# An antibody Fv against a helix-turn-helix transcriptional regulator

## The starting interface

The starting design was an antibody Fv whose heavy-chain loops lay across a largely helical surface of its target, a helix-turn-helix transcriptional regulator from Eubacteriales. No design was made or assayed; all structures and effects on binding are predictions.

Target sequence: MRYYEKIREIREDRGYTQQQIADILCVGQRTYSDYESGKTRIPLESAMLLARFYNVSLDYLVGITECAYPYPKTK

Starting Fv, numbered sequentially along each chain: VH: EVQLVESGGGLVQPGGSLRLSCAASGFTHDFYFTHWVRQAPGKGLEWVAEFMNILESTYYADSVKGRFTISADTSKNTAYLQMNSLRAEDTAVYYCAREVIDPDRGQLIRGLAYWGQGTLVTVSS VL: DIQMTQSPSSLSASVGDRVTITCRASQSDSNRFAWYQQKPGKAPKLLIYSASNLASGVPSRFSGSRSGTDFTLTISSLQPEDFATYYCQQREGHTVTFGQGTKVEIK

In silico complex, binder last:
């Protein structure tokens, strides 16, 4: 599974639309759709925001681990 | 309860500088945007700047780029607007406002839901 | 850059009237569109967010809708406390733009 396919899977499993996530990332819906299809590489800062929003690690977000439990956050 | 309080407004000469503060209290949101919005006397609302807390990123209206700097001290729950090279057209009431993300309540982004009462900046000789 | 054209600039209406205020964005693929109410000497109050969602504590007579780049605030039955100025606002990326405002006067 490609990392952008994992990102799509998490959004769908959580029941969010592409528009809702695009709004959180402050991008257009078409731009976010391109991230999920792999047409455009997602910026690292957008991935950081998604991980924070979903409350998961970056590793989980991109499919490096199956463990959804987040690491302790810095303050 | 939740509150935003602006301070630091006053009278300043053209070309001068002023620093506004926005003290936040009672907020529990971990993911938010702090904005400055101004309103010239008898005029409409004009967005000035945004600070996003997660990335500490900043964004500005074209009318203030290079002259104004938004910042925050999260340990004090306070945001700032440093205004340099002030012009007569910067005369306005400056509002601090907050946009929050609350996934636990099914509410993602709720627009500028929280506002302070504003602080007046007058730029005049 | 987004240009917001809000109309009308002012209107006068009777209690019980249906009032419609329109904003047109020059371009938009964002749903981050909001309506605010402002009374003299007060900070703005959020009425509608995400084009059509009613903010907490806002009476159900207020509603918002979108058709393409046209955004509409409707007050189904105007009340005396609705005397105010109304602003639309759009956020495209990080750029925030307000409409020019609509002053609503009660006859």
């Amino acid at each position: 599974m490609r990392y952008y396919e994992k990102i799509r899977e998490i959004r769908e499993d959580r029941g969010y639309t592409q528009q809702q996530i695009a709004d959180i990332l402050c991008v257009g819906q078409r731009t976010y759709s391109d991230y999920e299809s792999g047409k455009t590489r997602i910026p690292l800062e957008s991935a950081m925001l998604l991980a924070r929003f979903y409350n998961v690690s970056l590793d989980y977000l991109v499919g490096i681990t199956e463990c959804a439990y987040p690491y302790p956050k810095t303050k | 309860e939740v509150q935003l309080v602006e301070s630091g407004g006053g009278l300043v000469q053209p070309g001068g500088s002023l620093r506004l503060s926005c003290a936040a209290s009672g907020f529990t949101h971990d993911f938010y945007f702090t904005h400055w919005v101004r309103q010239a006397p008898g005029k409409g609302l004009e967005w000035v700047a945004e600070f996003m807390n997660i990335l500490e990123s900043t964004y500005y209206a074209d009318s203030v780029k290079g002259r104004f700097t938004i910042s925050a001290d999260t340990s004090k729950n306070t945001a700032y607007l440093q205004m340099n090279s002030l012009r007569a057209e910067d005369t306005a009431v400056y509002y601090c406002a907050r946009e929050v993300i609350d996934p636990d309540r099914g509410q993602l982004i709720r627009g500028l839901a929280y506002w302070g009462q504003g602080t007046l900046v007058t730029v005049s000789s | 850059d987004i240009q917001m054209t809000q109309s009308p600039s002012s209107l006068s209406a009777s209690v019980g009237d249906r009032v419609t205020i329109t904003c047109r964005a020059s371009q938009s693929d964002s749903n981050r569109f909001a309506w605010y109410q402002q009374k003299p000497g007060k900070a703005p109050k959020l009425l509608i967010y995400s084009a059509s969602n009613l903010a907490s504590g806002v009476p159900s007579r207020f509603s918002g809708s979108r058709s393409g780049t046209d955004f509409t605030l409707t007050i189904s039955s105007l009340q005396p406390e609705d005397f105010a100025t109304y602003y639309c606002q759009q956020r495209e990326g990080h750029t925030v733009t307000f409409g020019q405002g609509t002053k609503v006067e009660i006859k």

Heavy-chain Met52, Ile54 and Leu55 in CDR-H2 gathered around target Leu49, while Phe31 in CDR-H1 spanned target Ile24 and Leu49. In CDR-H3, heavy-chain Ile101, Pro103, Leu108 and Ile109 together covered target Tyr16, Gln20, Asp23, Ile24 and Phe53. Heavy-chain Phe33 and light-chain His94 met target Cys26, and light-chain Arg32 hydrogen-bonded to the backbone of target Asp23. Each mutant was built on and compared with the best design so far, called the reference.

## The light-chain edge and the heavy-chain core

Changing light-chain Gly93 to Phe and His94 to Val gave a mutant that scored far below the reference. In CDR-L3, the glycine had grazed target Cys26 and the histidine had rested against it. The mutant could not be placed reliably on the target, so crowding by the new ring and loss of the histidine contact remained only possible explanations.

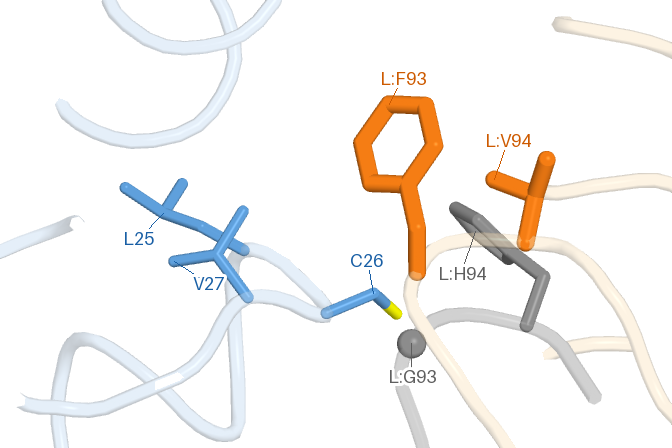
Light-chain Gly93 to Phe and His94 to Val near target Leu25, Cys26 and Val27, with old side chains gray, new ones orange and target residues blue. The close-ups each come from a single predicted structure, whose polar contacts are dashed; a bond that most other predictions lack is treated as absent in the text.

Heavy-chain Ile54 to Val with Pro103 to Arg was expected to enhance affinity, and this mutant became the reference. The smaller valine preserved contact with target Leu49 and Arg52. Arginine lay against target Phe53 as proline had, but also hydrogen-bonded to the backbone of target Arg52 and Phe53. Its guanidinium group suits backbone carbonyls and plausibly supplied the gain, although the changes were not separated.

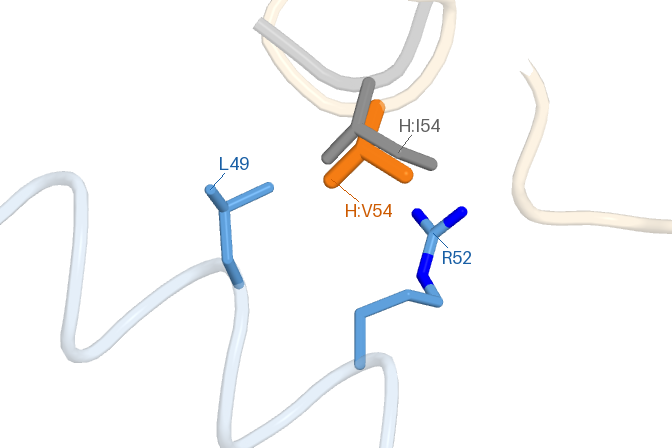
Heavy-chain Ile54 to Val beside target Leu49 and Arg52.

Heavy-chain Leu108 to Lys with light-chain Asp29 to Lys was expected to reduce affinity sharply. Leucine had nestled among target Tyr16, Gln20, Ile24 and Phe53, whereas its replacement found no lasting contact, probably because this mostly nonpolar patch accommodated a charge poorly. Light-chain position 29 only skimmed the target with either residue.

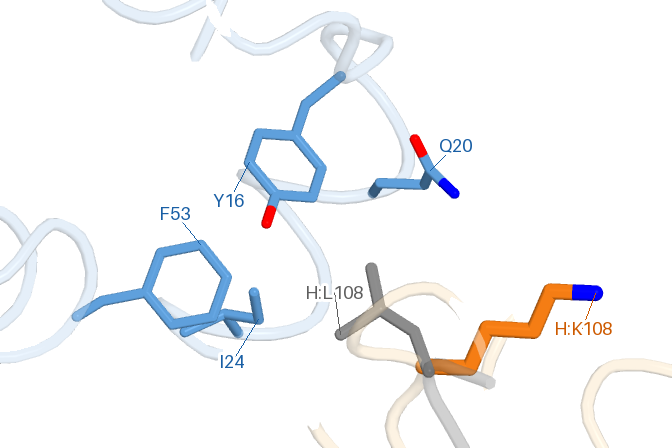
Heavy-chain Leu108 to Lys with target Tyr16, Gln20, Ile24 and Phe53.

The mutant combining heavy-chain Arg105 to Ser and Leu108 to Ile scored below the reference. Neither residue at position 105 engaged the target consistently. Isoleucine, which branches closer to the backbone than leucine, no longer reached target Phe53. Heavy-chain Val54 also lost target Leu49 and heavy-chain Ile101 lost target Ile24, suggesting a wider loosening.

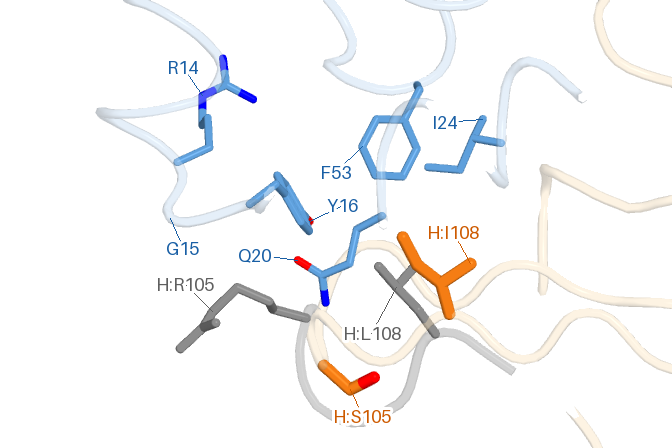
Heavy-chain Arg105 to Ser and Leu108 to Ile with target Arg14, Tyr16, Gln20, Ile24 and Phe53.

In CDR-H2, heavy-chain Leu55 to Phe was expected to hurt considerably. Leucine had fitted against Glu45, Met48 and Leu49 on a target helix. A rigid aromatic ring may have been too large there, but the mutant yielded no trustworthy arrangement in which to check this.

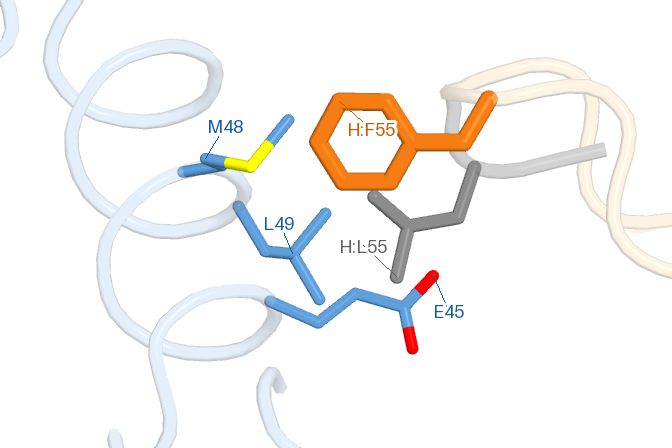
Heavy-chain Leu55 to Phe beside target Glu45, Met48 and Leu49.

Returning heavy-chain Val54 to Ile while changing Leu108 to Ile was expected to reduce affinity. Position 54 gained a hydrogen bond from its backbone to target Arg52 but left target Leu49, and position 108 again missed target Phe53. Heavy-chain Arg103 also lost its bond to the backbone of that phenylalanine. Either change could have contributed.

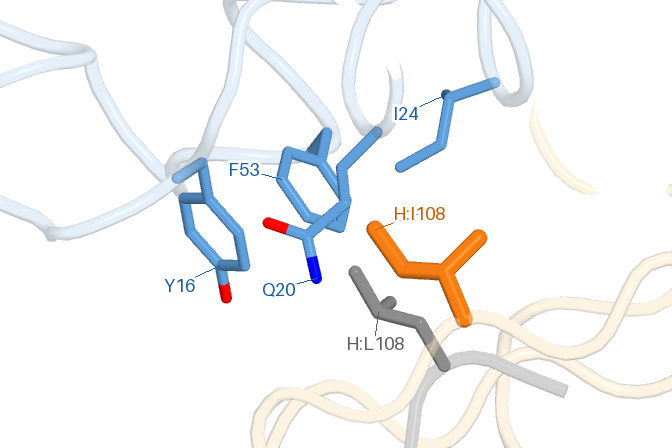
Heavy-chain Leu108 to Ile among target Tyr16, Gln20, Ile24 and Phe53.

With heavy-chain Leu108 to Phe and light-chain Gly93 to Phe, the design scored far below the reference. Both changes added bulk, one at the patch around target Ile24 and the other beside target Cys26. The binding geometry was too uncertain to show whether either ring clashed.

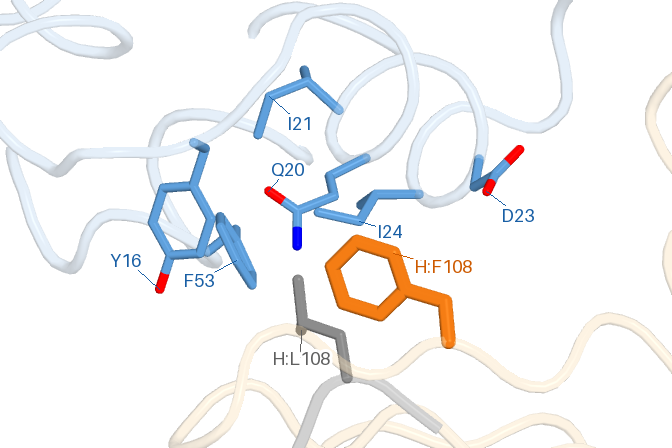
Heavy-chain Leu108 to Phe with target Tyr16, Gln20, Ile21, Asp23, Ile24 and Phe53.

Light-chain Gly93 to Pro was expected to hurt. Proline made fuller contact with target Cys26 than glycine had, but neighbouring light-chain His94 lost its own contact there. The more constrained backbone may have reshaped CDR-L3 at the histidine's expense.

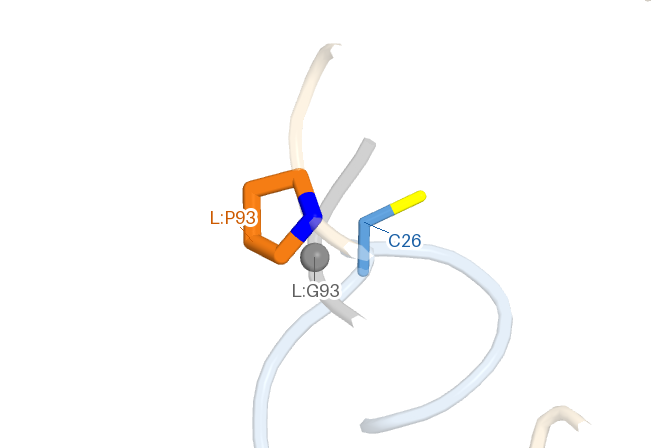
Light-chain Gly93 to Pro beside target Cys26.

## CDR-H3 and the contacts around target Asp23

Heavy-chain Asp102 to Asn scored above the reference and was carried forward. The aspartate had made no stable contact, and asparagine only brushed target Phe53. At target Asp23, light-chain Arg32 exchanged a salt bridge for a hydrogen bond to the backbone, while heavy-chain Arg110 lost its bond to that backbone. Removing a charge may have altered how CDR-H3 settled, but direct contacts did not explain the gain.

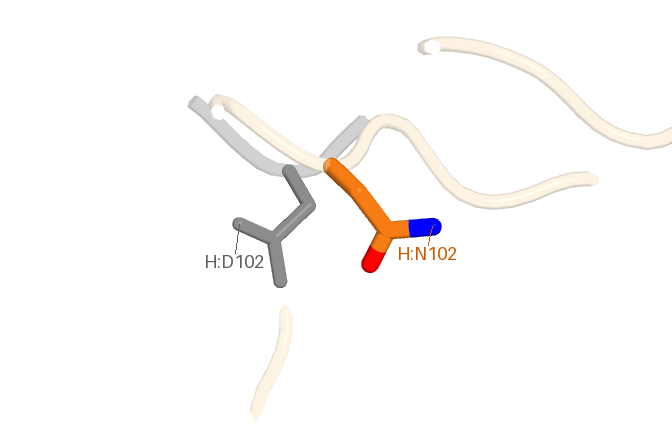
Heavy-chain Asp102 to Asn, with no target residue near enough to be drawn.

Made alone, heavy-chain Leu108 to Ile was expected to reduce affinity. This time isoleucine retained all of leucine's partners, including target Phe53, while heavy-chain Arg110 replaced light-chain Arg32 at the backbone of target Asp23. Losing the phenylalanine contact therefore could not be the whole explanation for isoleucine, and a subtler mismatch of shape seemed likely.

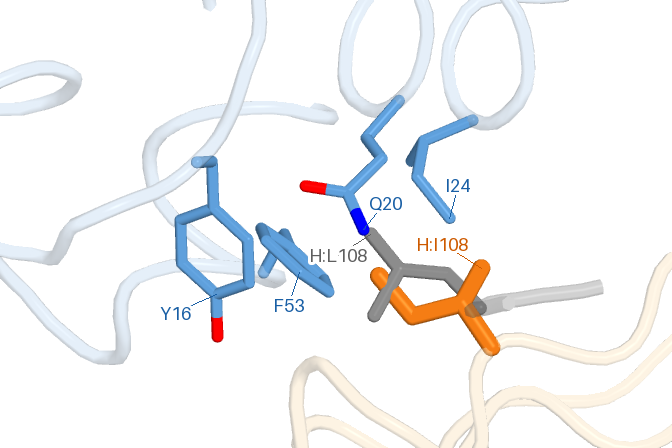
Heavy-chain Leu108 to Ile with target Tyr16, Gln20, Ile24 and Phe53.

Light-chain Asp29 to Gly together with Gly93 to Ala scored below the reference. Position 29 lost its glancing contact with target Gly28 and Gln29, and alanine, like glycine, only grazed target Cys26. Heavy-chain Arg110 again took over the target Asp23 backbone from light-chain Arg32. These small shifts did not identify the responsible change.

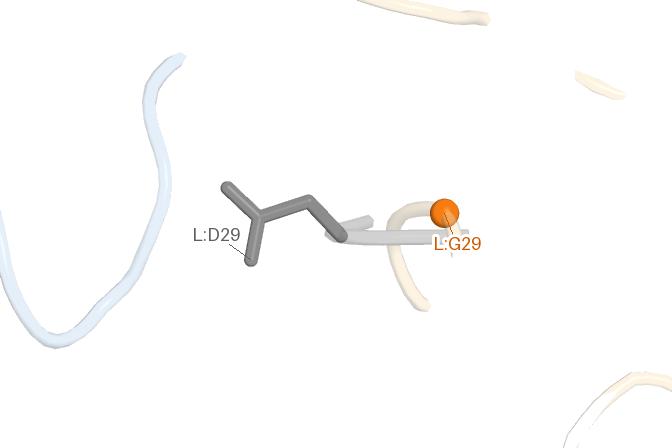
Light-chain Asp29 to Gly, with the old binder laid onto the new pose and no target residue near enough to be drawn.

Heavy-chain Arg103 to Trp was expected to reduce affinity greatly. Arginine had hydrogen-bonded to the backbone of target Arg52 and Phe53 and, through its own backbone, to target Tyr16. Tryptophan gave up these bonds and spread over target Tyr16, Gln20, Ile24 and Phe53. Meanwhile, heavy-chain Leu108 lost target Tyr16 and heavy-chain Ile101 lost target Phe53, suggesting that the indole competed for surface already covered.

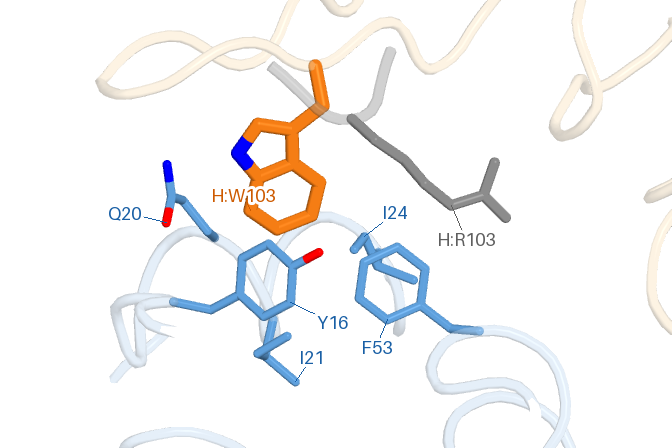
Heavy-chain Arg103 to Trp with target Tyr16, Gln20, Ile24 and Phe53, the old binder laid onto the new pose.

The heavy-chain Leu108 to Asn mutant scored far below the reference. Of leucine's contacts, only a faint one with target Gln20 remained. Because asparagine branches at the same point as leucine but is polar, the result implied that this patch needed a hydrophobic partner.

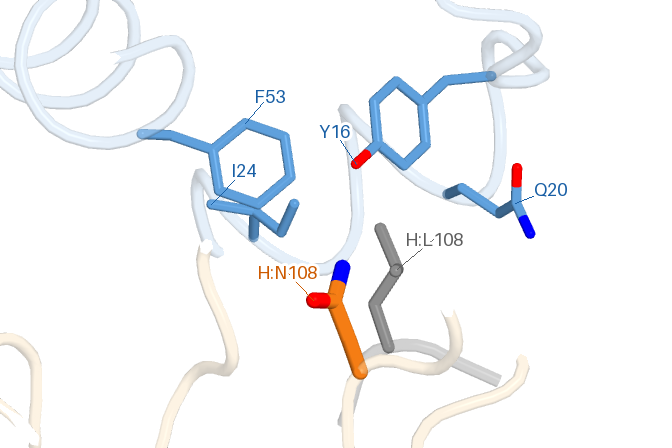
Heavy-chain Leu108 to Asn with target Tyr16, Gln20, Ile24 and Phe53.

Changing heavy-chain Arg103 to Tyr and Arg105 to His was expected to hurt substantially. Tyrosine lost the hydrogen bonds at position 103 and merely skimmed target Tyr16. In this reference, heavy-chain Arg105 had reached target Arg14, Gly15 and Gln20, and histidine kept none of these contacts. Both losses may have mattered.

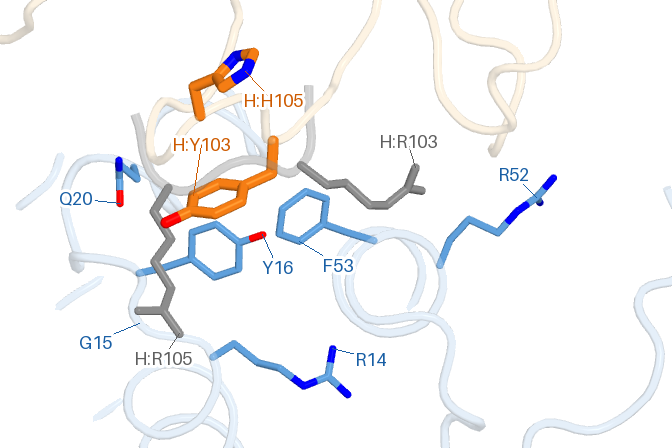
Heavy-chain Arg103 to Tyr and Arg105 to His with target Arg14, Gly15, Tyr16, Gln20, Arg52 and Phe53.

## CDR-H1 and CDR-H3 around target Phe53

Heavy-chain Phe31 to Ile with Asp104 to Gly was expected to help, and both changes entered the reference. Isoleucine kept target Leu49 and Phe53 while trading target Ile24 for Arg52. Glycine gave up a marginal contact with target Tyr16, and heavy-chain Arg105 lost its backbone bond to target Gln20. The benefit could have come from a better aliphatic fit in CDR-H1, a more flexible and less acidic CDR-H3, or both.

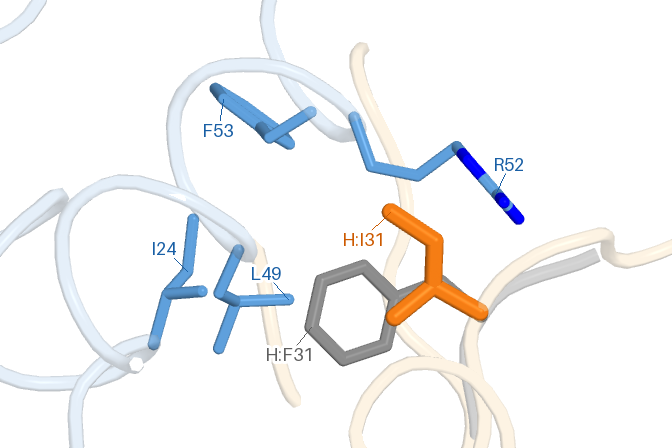
Heavy-chain Phe31 to Ile with target Ile24, Leu49, Arg52 and Phe53.

On this background, heavy-chain Arg105 to Ser with Leu108 to Ile scored far below the reference. Position 105 had no persistent contact before or after, isoleucine fell short of target Phe53, and light-chain Arg32 lost its bond to the target Asp23 backbone. The contacts did not reveal why the pair cost more here than earlier.

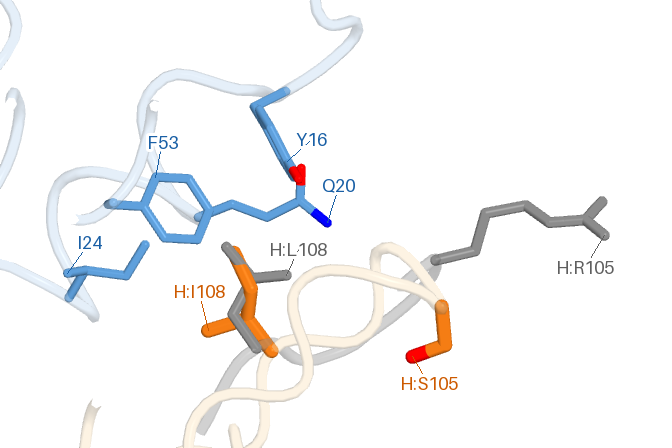
Heavy-chain Arg105 to Ser and Leu108 to Ile with target Tyr16, Gln20, Ile24 and Phe53.

## The interface as a whole

The best design carried heavy-chain Phe31 to Ile, Ile54 to Val, Asp102 to Asn, Pro103 to Arg and Asp104 to Gly, with the light chain unchanged. It scored far above the starting design, and its interface was predicted with confidence.

Final Fv: VH: EVQLVESGGGLVQPGGSLRLSCAASGFTHDIYFTHWVRQAPGKGLEWVAEFMNVLESTYYADSVKGRFTISADTSKNTAYLQMNSLRAEDTAVYYCAREVINRGRGQLIRGLAYWGQGTLVTVSS VL: DIQMTQSPSSLSASVGDRVTITCRASQSDSNRFAWYQQKPGKAPKLLIYSASNLASGVPSRFSGSRSGTDFTLTISSLQPEDFATYYCQQREGHTVTFGQGTKVEIK

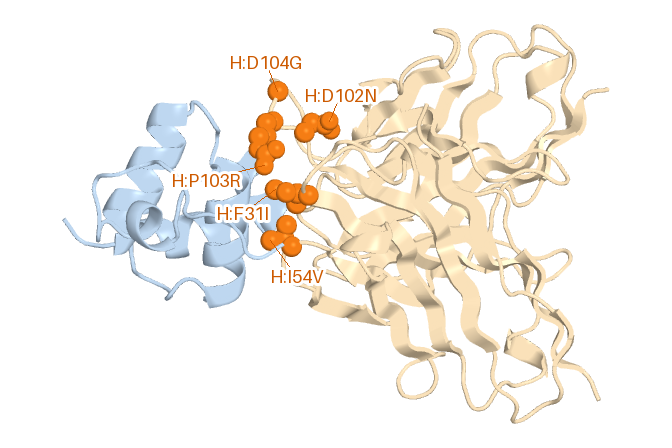
The final complex, with the target pale blue, the binder pale orange and side chains that differ from the start as orange spheres.

The predictions favored a closely fitted hydrophobic core bordered by hydrogen bonds to the target backbone. Heavy-chain position 108 was best served by leucine against target Tyr16, Gln20, Ile24 and Phe53, and position 103 by arginine reaching the backbone of target Arg52 and Phe53. Aliphatic heavy-chain Ile31, Val54 and Leu55 covered the target helix from Glu45 to Phe53, although the first two arrived only in paired changes. Neutral residues were favored at heavy-chain position 102 and, less certainly, 104. At the edge, the preferred arrangement kept light-chain Gly93 and His94 by target Cys26 and light-chain Arg32 on target Asp23. The predictions argued against aromatic rings at heavy-chain positions 55 and 103, charged, polar or β-branched residues at heavy-chain position 108, and proline or, with less certainty, other added bulk at light-chain position 93.